The target is a DUF1871 domain-containing protein from Paenibacillus.

Target sequence: MKFRAVSEQTKMNYMMWSIRREIIKENAYLNSLPYDPTPIMEIVKQLLDAWDPIGLLDMNALDDEYDGETRTLTIYITKHLLDLDAHNLNKEINKLFRTSFGEEYQDQDTSVEVAAAIVHTLRTNQILA

Starting minibinder: DSIEEVEELFSMVEQVSSGKSGNESARERLELIRRSFEEARAAGDEAELRRILHQLRQLLRNLLQ

The predicted pose of the binder on its target:
Amino acid sequence: MKFRAVSEQTKMNYMMWSIRREIIKENAYLNSLPYDPTPIMEIVKQLLDAWDPIGLLDMNALDDEYDGETRTLTIYITKHLLDLDAHNLNKEINKLFRTSFGEEYQDQDTSVEVAAAIVHTLRTNQILA
Amino acid sequence: DSIEEVEELFSMVEQVSSGKSGNESARERLELIRRSFEEARAAGDEAELRRILHQLRQLLRNLLQ
């Protein structure tokens, strides 16, 4: 039906524009930082991918399955450098993964270990005090 | 519900990936995800459907960068 097909394309265009707007906003923020956030993003990516709490990386997946969560958590870390610890990072990790995966994700004891590892690695690399 | 969202995401990824040369990797990945979707739908596997939703959202996001 022609009218319905036009309405569906408009919906898809809006959804894609919404995603592009979020990407532009995230990039503008990261590019505004007075330092290169890439080392933070690499640390977060390595540890989230190794954790793989949903099992996304086990078979036919590329290694970018958690890259959205990596970007979001990196942004959180850059905004909290003065007060970041394993406890508040663990809370953010659980919140992020519940948002991304809904009921498939349950808060896990292993997220505590991941948060601690991220904080430790950031300190070792002199990104955190 | 999940099936409908997955079908919408397939349509968007197909549209975006067909408009650019150099998207062969994305199209190959989309075919693999399609097989997983057919199996999950047939099995009524809601957990796998939610995994597929996430995979398609990530793929779409990568294409729109």
């Amino acid at each position: 039906m022609k009218f319905r097909a036009v309405s569906e394309q408009t919906k898809m265009n809006y959804m894609m524009w919404s995603i592009r707007r979020e990407i532009i906003k995230e990039n503008a923020y990261l590019n505004s930082l007075p330092y290169d956030p890439t080392p933070i993003m690499e640390i977060v990516k390595q540890l989230l991918d190794a954790w793989d709490p949903i099992g996304l990386l086990d078979m036919n997946a590329l290694d970018d399955e958690y890259d959205g969560e990596t970007r979001t958590l990196t942004i959180y870390i850059t905004k909290h450098l003065l007060d970041l610890d394993a406890h508040n990072l663990n809370k953010e990790i659980n919140k992020l993964f519940r948002t991304s995966f809904g009921e498939e994700y349950q808060d896990q004891d292993t997220s505590v270990e991941v948060a601690a590892a991220i904080v430790h690695t950031l300190r070792t690399n002199q990104i955190l005090a | 519900d999940s099936i409908e969202e997955v079908e919408e995401l397939f349509s968007m990824v197909e549209q975006v990936s067909s408009g650019k040369s150099g998207n062969e990797s994305a199209r190959e990945r989309l075919e693999l995800i399609r097989r997983s979707f057919e199996e999950a739908r047939a099995a009524g596997d809601e957990a796998e459907l939610r995994r597929i939703l996430h995979q398609l959202r990530q793929l779409l996001r990568n294409l729109l960068q």

All structures and effects described here are computed predictions of the binding interface, not measurements.

## Positions 15, 47 and 64

What does Q15->Y + A47->G + L64->F do to the binder? Q15, in helix 1, hydrogen-bonds to target Q9; in helix 3, A47 grazes target E104 and L64 lies against target M16, I19 and R20.

The variant comes out far behind in the prediction, so the starting design remains the current lead. F64 keeps the same partners, while Y15 trades its hydrogen bond for packing on target M16. That trade may hurt, as may a helix-loosening glycine.

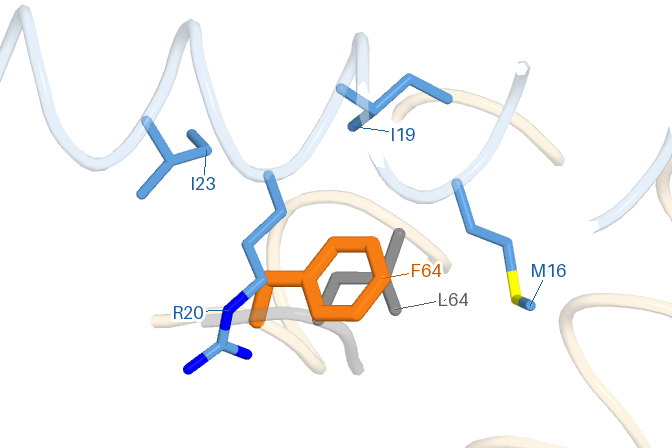
L64->F beside target M16, I19, R20 and I23, with the old side chain gray, the new one orange and target residues blue. In every panel, a dashed line is a polar contact in that particular model; only those that persist from model to model count as bonds in the text.

## Positions 36, 51 and 54

How about S36->R + R51->L + H54->F? S36, in helix 2, has no lasting contact. In helix 3, R51 meets target I54, G55, L56 and D58, and H54 meets target L56, F101 and the E65 backbone.

Predicted to bind more tightly, this becomes the current lead. F54 nestles against target I54, L56, F101 and E104, L51 touches target L56, and R36 reaches target M59. Greasy side chains plausibly suit this largely hydrophobic patch, though no substitution earns the credit alone.

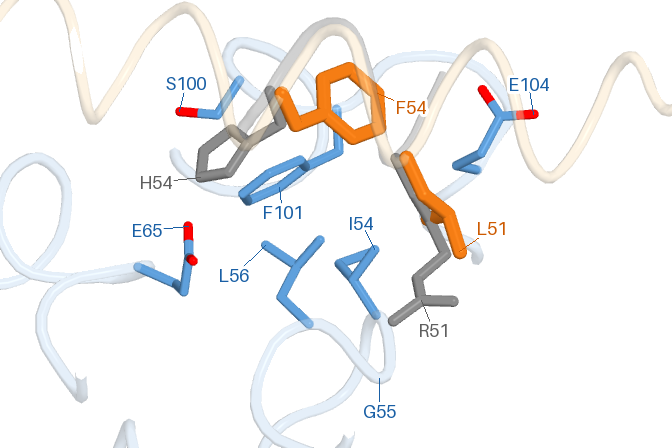
H54->F + R51->L near target I54, L56 and F101.

## Positions 36, 55 and 58

Where does R36->Q + Q55->A + Q58->R take us? R36 rests on target M59. The helix 3 glutamines Q55 and Q58 both touch target E65 and hydrogen-bond to the target backbone, at L56 and G68 respectively.

It falls far behind the current lead in the prediction. Q36 bonds to the target's M59 backbone and R58 pairs with target E69, but both glutamine bonds disappear, which may cost more.

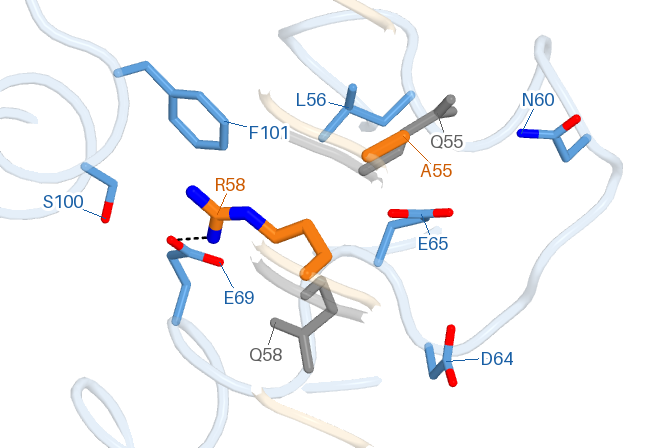
Q58->R + Q55->A near target L56, E65 and E69.

## Positions 29, 55 and 58

Suppose those glutamines change another way, in R29->Y + Q55->R + Q58->L? R29, in helix 2, lies on target L62 and forms salt bridges with target D64 and E65.

Predicted binding is much weaker, and the binder cannot be placed reliably. Losing R29's charge beside an acidic loop is one possible cause.

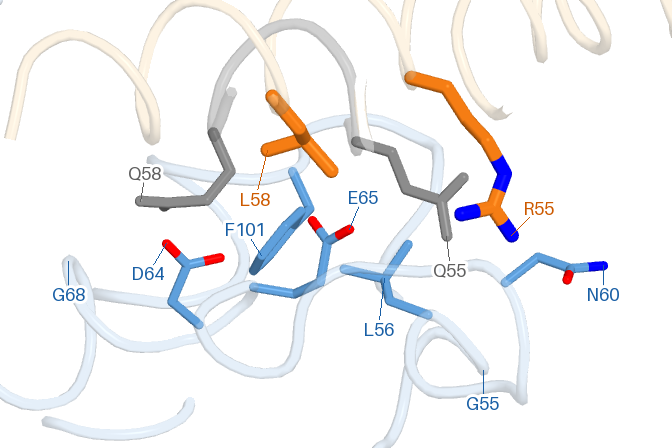
Q58->L + Q55->R near target L56, E65 and G68.

## Positions 8, 29 and 51

What if the glutamines stay, with E8->M + R29->Y + L51->A? Besides R29's salt bridges, this involves helix 1's E8, which pairs with target K11 and touches target M12, and L51, against target L56.

The prediction puts it far behind, in a shifted pose. M8 packs against target K11, M12 and M15, but Y29 only brushes target L56 and A51 loses contact. The lost charge pairs may have held the binder in register.

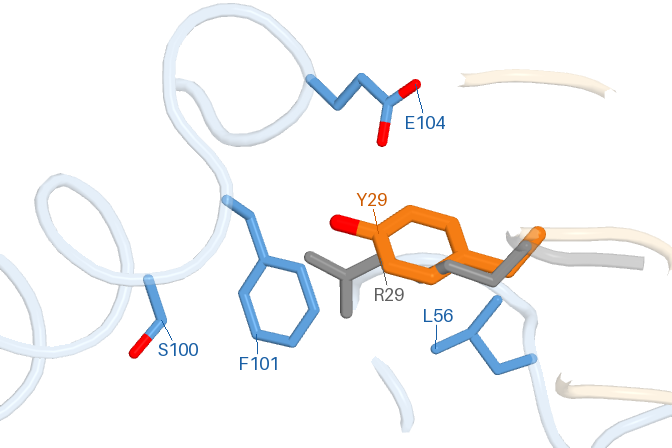
R29->Y near target L56 and F101, with the old binder laid onto the new pose.

## Positions 11, 29 and 51

Can S11->F + R29->I + L51->V improve the packing? S11, in helix 1, skims target M12, while R29 and L51 meet the target's acidic loop and L56.

The variant is predicted to bind far more weakly, with no dependable pose. Isoleucine cannot replace R29's salt bridges, which may contribute.

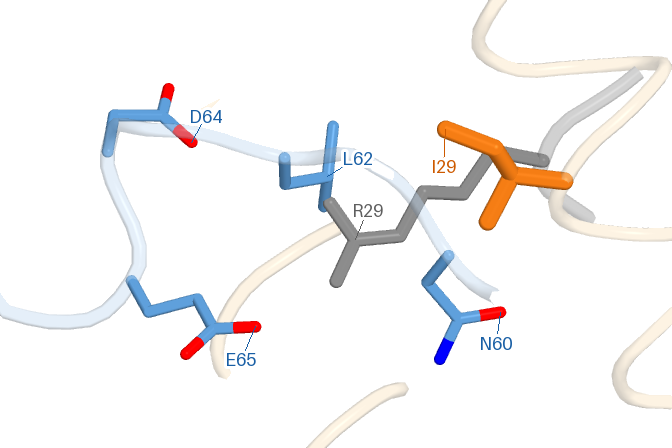
R29->I near target L62, D64 and E65.

## Positions 54, 58 and 62

What follows from F54->H + Q58->Y + N62->H, all in helix 3? F54 covers the hydrophobic patch, Q58 bonds to target G68, and N62 to target D64.

This comes out behind in the prediction. H54 keeps target F101 and bonds to target E69, but leaves target I54 and L56. Y58 packs without the backbone bond, and H62 loses contact. Any of these losses could matter.

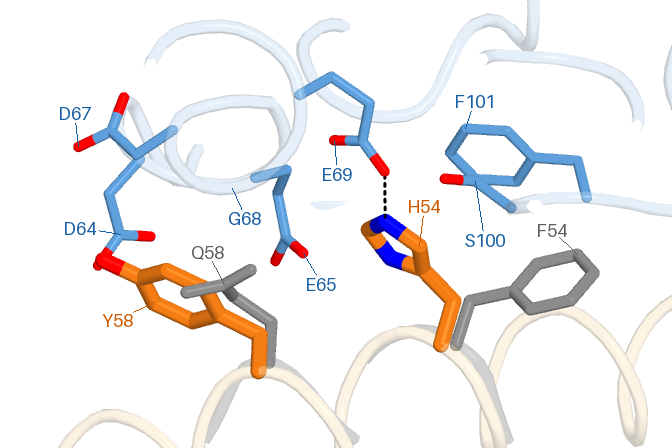
F54->H + Q58->Y near target D64, G68, E69 and F101.

## Positions 36, 55 and 64

Is there room for R36->F + Q55->R + L64->Y? The old residues meet target M59, the target's L56 backbone and E65, and target M16 and I19, respectively.

Modelled binding is much weaker, and no trustworthy pose emerges to explain it. Both variants with a ring at binder position 64 trail badly, perhaps from crowding.

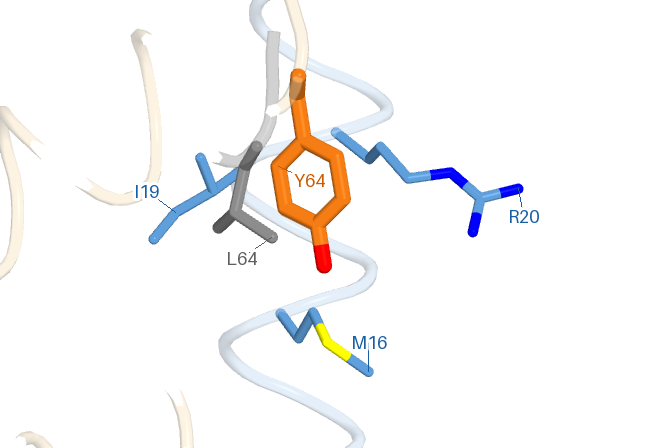
L64->Y near target M16, I19 and R20.

## Positions 12, 55 and 58

What would you expect from M12->Q + Q55->E + Q58->M? The binder's M12, in helix 1, sits among target M12, M15 and M16, and both glutamines bond to the target backbone.

It lands far behind in the prediction, without a settled pose. Q12 brings polarity to a greasy surface and E55 a negative charge toward target E65; either could be unwelcome.

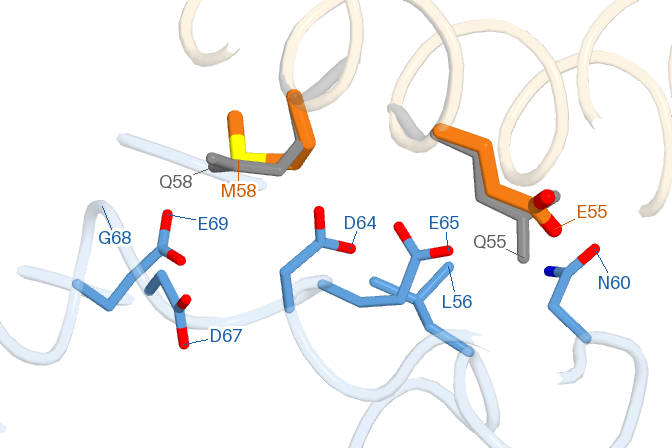
Q58->M + Q55->E near target L56, E65 and G68, with the variant laid onto the earlier design's pose.

## Positions 10, 50 and 62

Does F10->L + R50->Q + N62->S matter? F10, in helix 1, makes no steady contact; R50, in helix 3, pairs with target E104, and N62 bonds to target D64.

Predicted binding weakens sharply, and the binder docks differently. None of the new residues holds the target, suggesting lost polar anchors, although F10 may also support the fold.

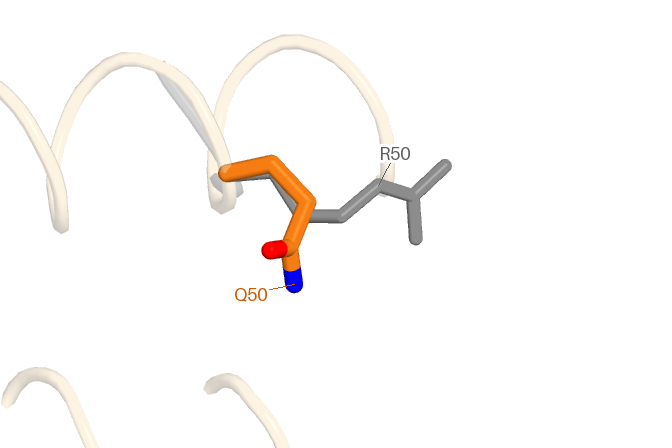
R50->Q, with the old binder laid onto the new pose and no target residue close enough to draw.

## Positions 8, 54 and 61

And E8->D + F54->P + R61->Y? E8 pairs with target K11, F54 covers the hydrophobic patch, and R61, in helix 3, lightly touches target I19, E22 and I23.

The variant comes out behind in the prediction, and the pose moves. Y61 hydrogen-bonds to target E26 and R71, but D8 loses the salt bridge and P54 leaves the patch. Proline probably also distorts the helix.

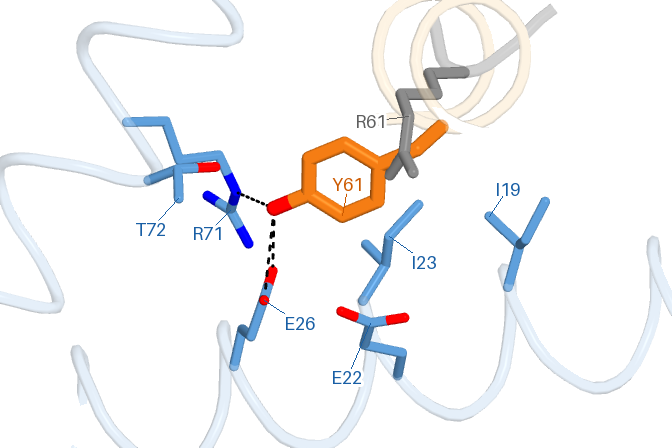
R61->Y near target I19, I23, E26 and R71.

## Positions 25, 30 and 33

What about S25->E + L30->I + I33->L? All lie in helix 2, and none steadily touches the target.

This variant comes out ahead in the prediction and becomes the current lead. E25 just reaches target L62, while I30 and L33 stay off the interface. R29 exchanges its salt bridge to target D64 for a bond to the target's N60 backbone. The contacts hardly explain the gain; helix 2 may simply sit better.

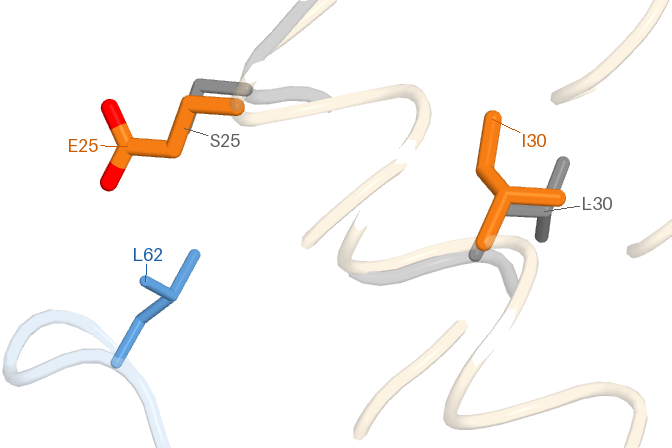
S25->E + L30->I near target L62.

## Positions 8, 55 and 58

How does this lead take E8->F + Q55->A + Q58->R? E8 still pairs with target K11, and the glutamines still bond to target L56 and G68.

It is predicted to bind more weakly. F8 packs without a salt bridge, and R58 again finds target E69. As before, that pairing apparently cannot offset the polar contacts surrendered.

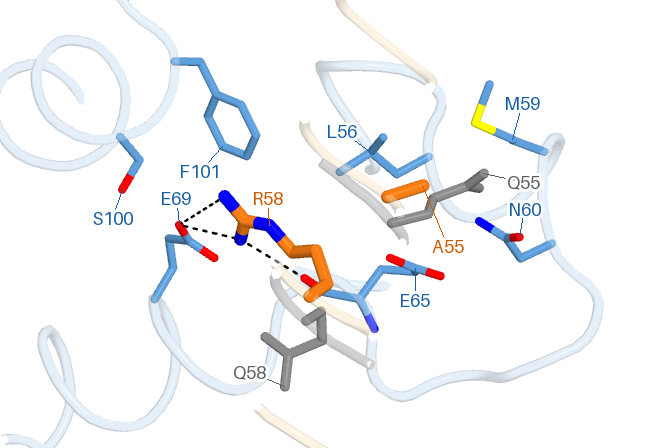
Q58->R + Q55->A near target L56, E65, E69 and F101.

## Positions 50, 51 and 55

What comes of R50->K + L51->F + Q55->F? R50 pairs with target E104, L51 grazes target I54 and L56, and Q55 bonds to the target's L56 backbone.

The prediction leaves it far behind. K50 keeps the salt bridge and both rings find packing, but backbone bonds from binder positions 29, 55 and 58 vanish. The added bulk may unseat them.

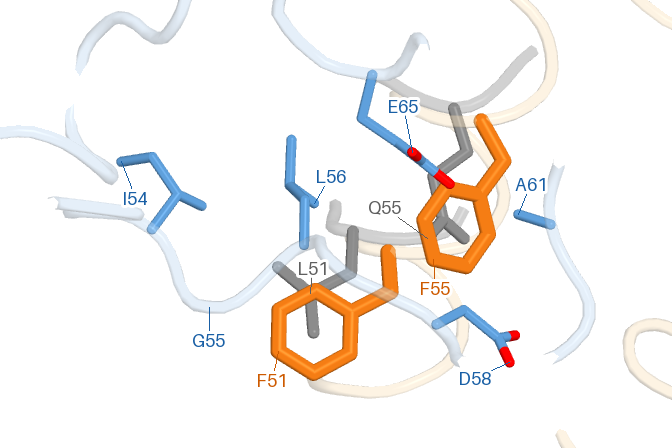
Q55->F + L51->F near target I54, L56 and E65.

## Positions 16, 29 and 61

Would V16->I + R29->L + R61->W help? V16, in helix 1, brushes target M16. R29 pairs with target E65, and R61 now with target E22 and E26.

Much weaker binding is predicted, with no credible pose. Removing both arginines from acidic partners is a likely reason.

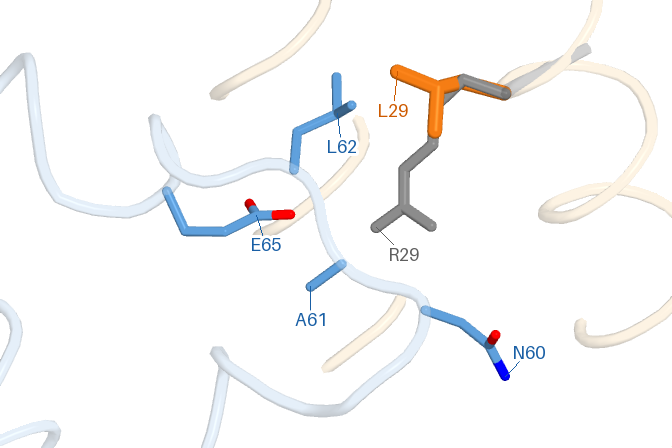
R29->L near target N60, L62 and E65, with the variant laid onto the earlier design's pose.

## Positions 11, 60 and 61

What happens with S11->F + L60->T + R61->K? S11 touches target M12, L60 in helix 3 rests on target I19, and R61 pairs with target E22 and E26.

The variant finishes behind in the prediction. F11 reaches target R4 and M12, but binder E8 loses its contacts, T60 scarcely meets target I19, and K61 forms no salt bridge. Positive charge alone may not suffice here.

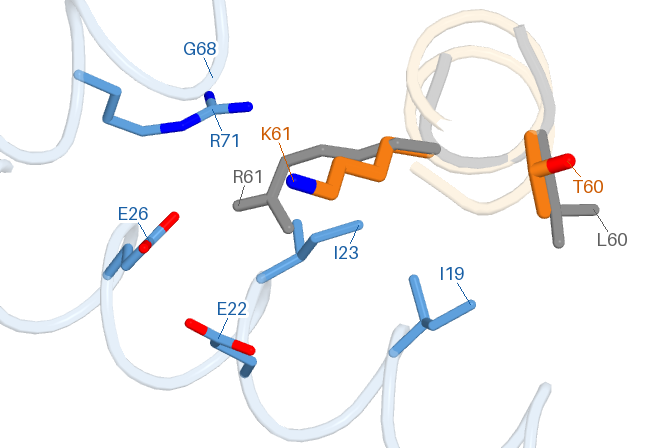
R61->K + L60->T near target I19, E22 and E26.

## What the predictions favor

The best design carries S36->R + R51->L + H54->F and S25->E + L30->I + I33->L. It is predicted to bind far more tightly than the start, with a confidently modelled interface.

Final sequence: DSIEEVEELFSMVEQVSSGKSGNEEARERIELLRRRFEEARAAGDEAELRLILFQLRQLLRNLLQ

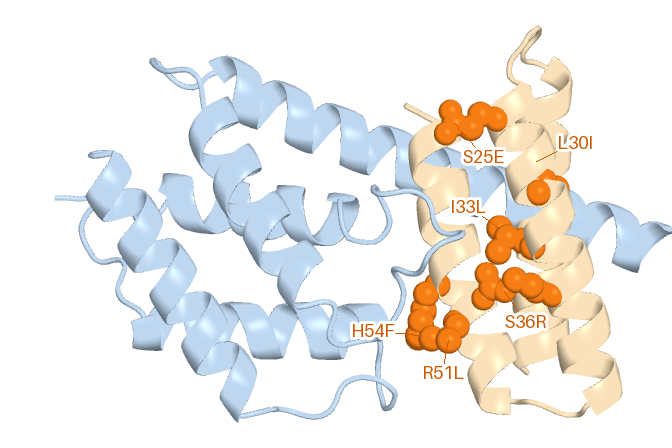
The final complex, with the target pale blue, the binder pale orange and side chains that differ from the start as orange spheres.

Substitutions always came in groups, so each preference is an inference. The predictions favor hydrophobic packing in two regions: binder F54 on target I54, L56 and F101, and binder M12, L60 and L64 along the target helix bearing M12, M15, M16 and I19.

Around these, they favor matched charges: binder R29 with target E65, R50 with E104, R61 with E22 and E26, and E8 with K11. Binder Q55 and Q58 supply amides for the target backbone, while Q15 and N62 bond to target Q9 and D64.

The predictions argue against replacing R29 or either helix 3 glutamine at 55 and 58, placing rings at binder positions 11 or 64, putting proline in helix 3, and trading established polar contacts for hydrophobic bulk.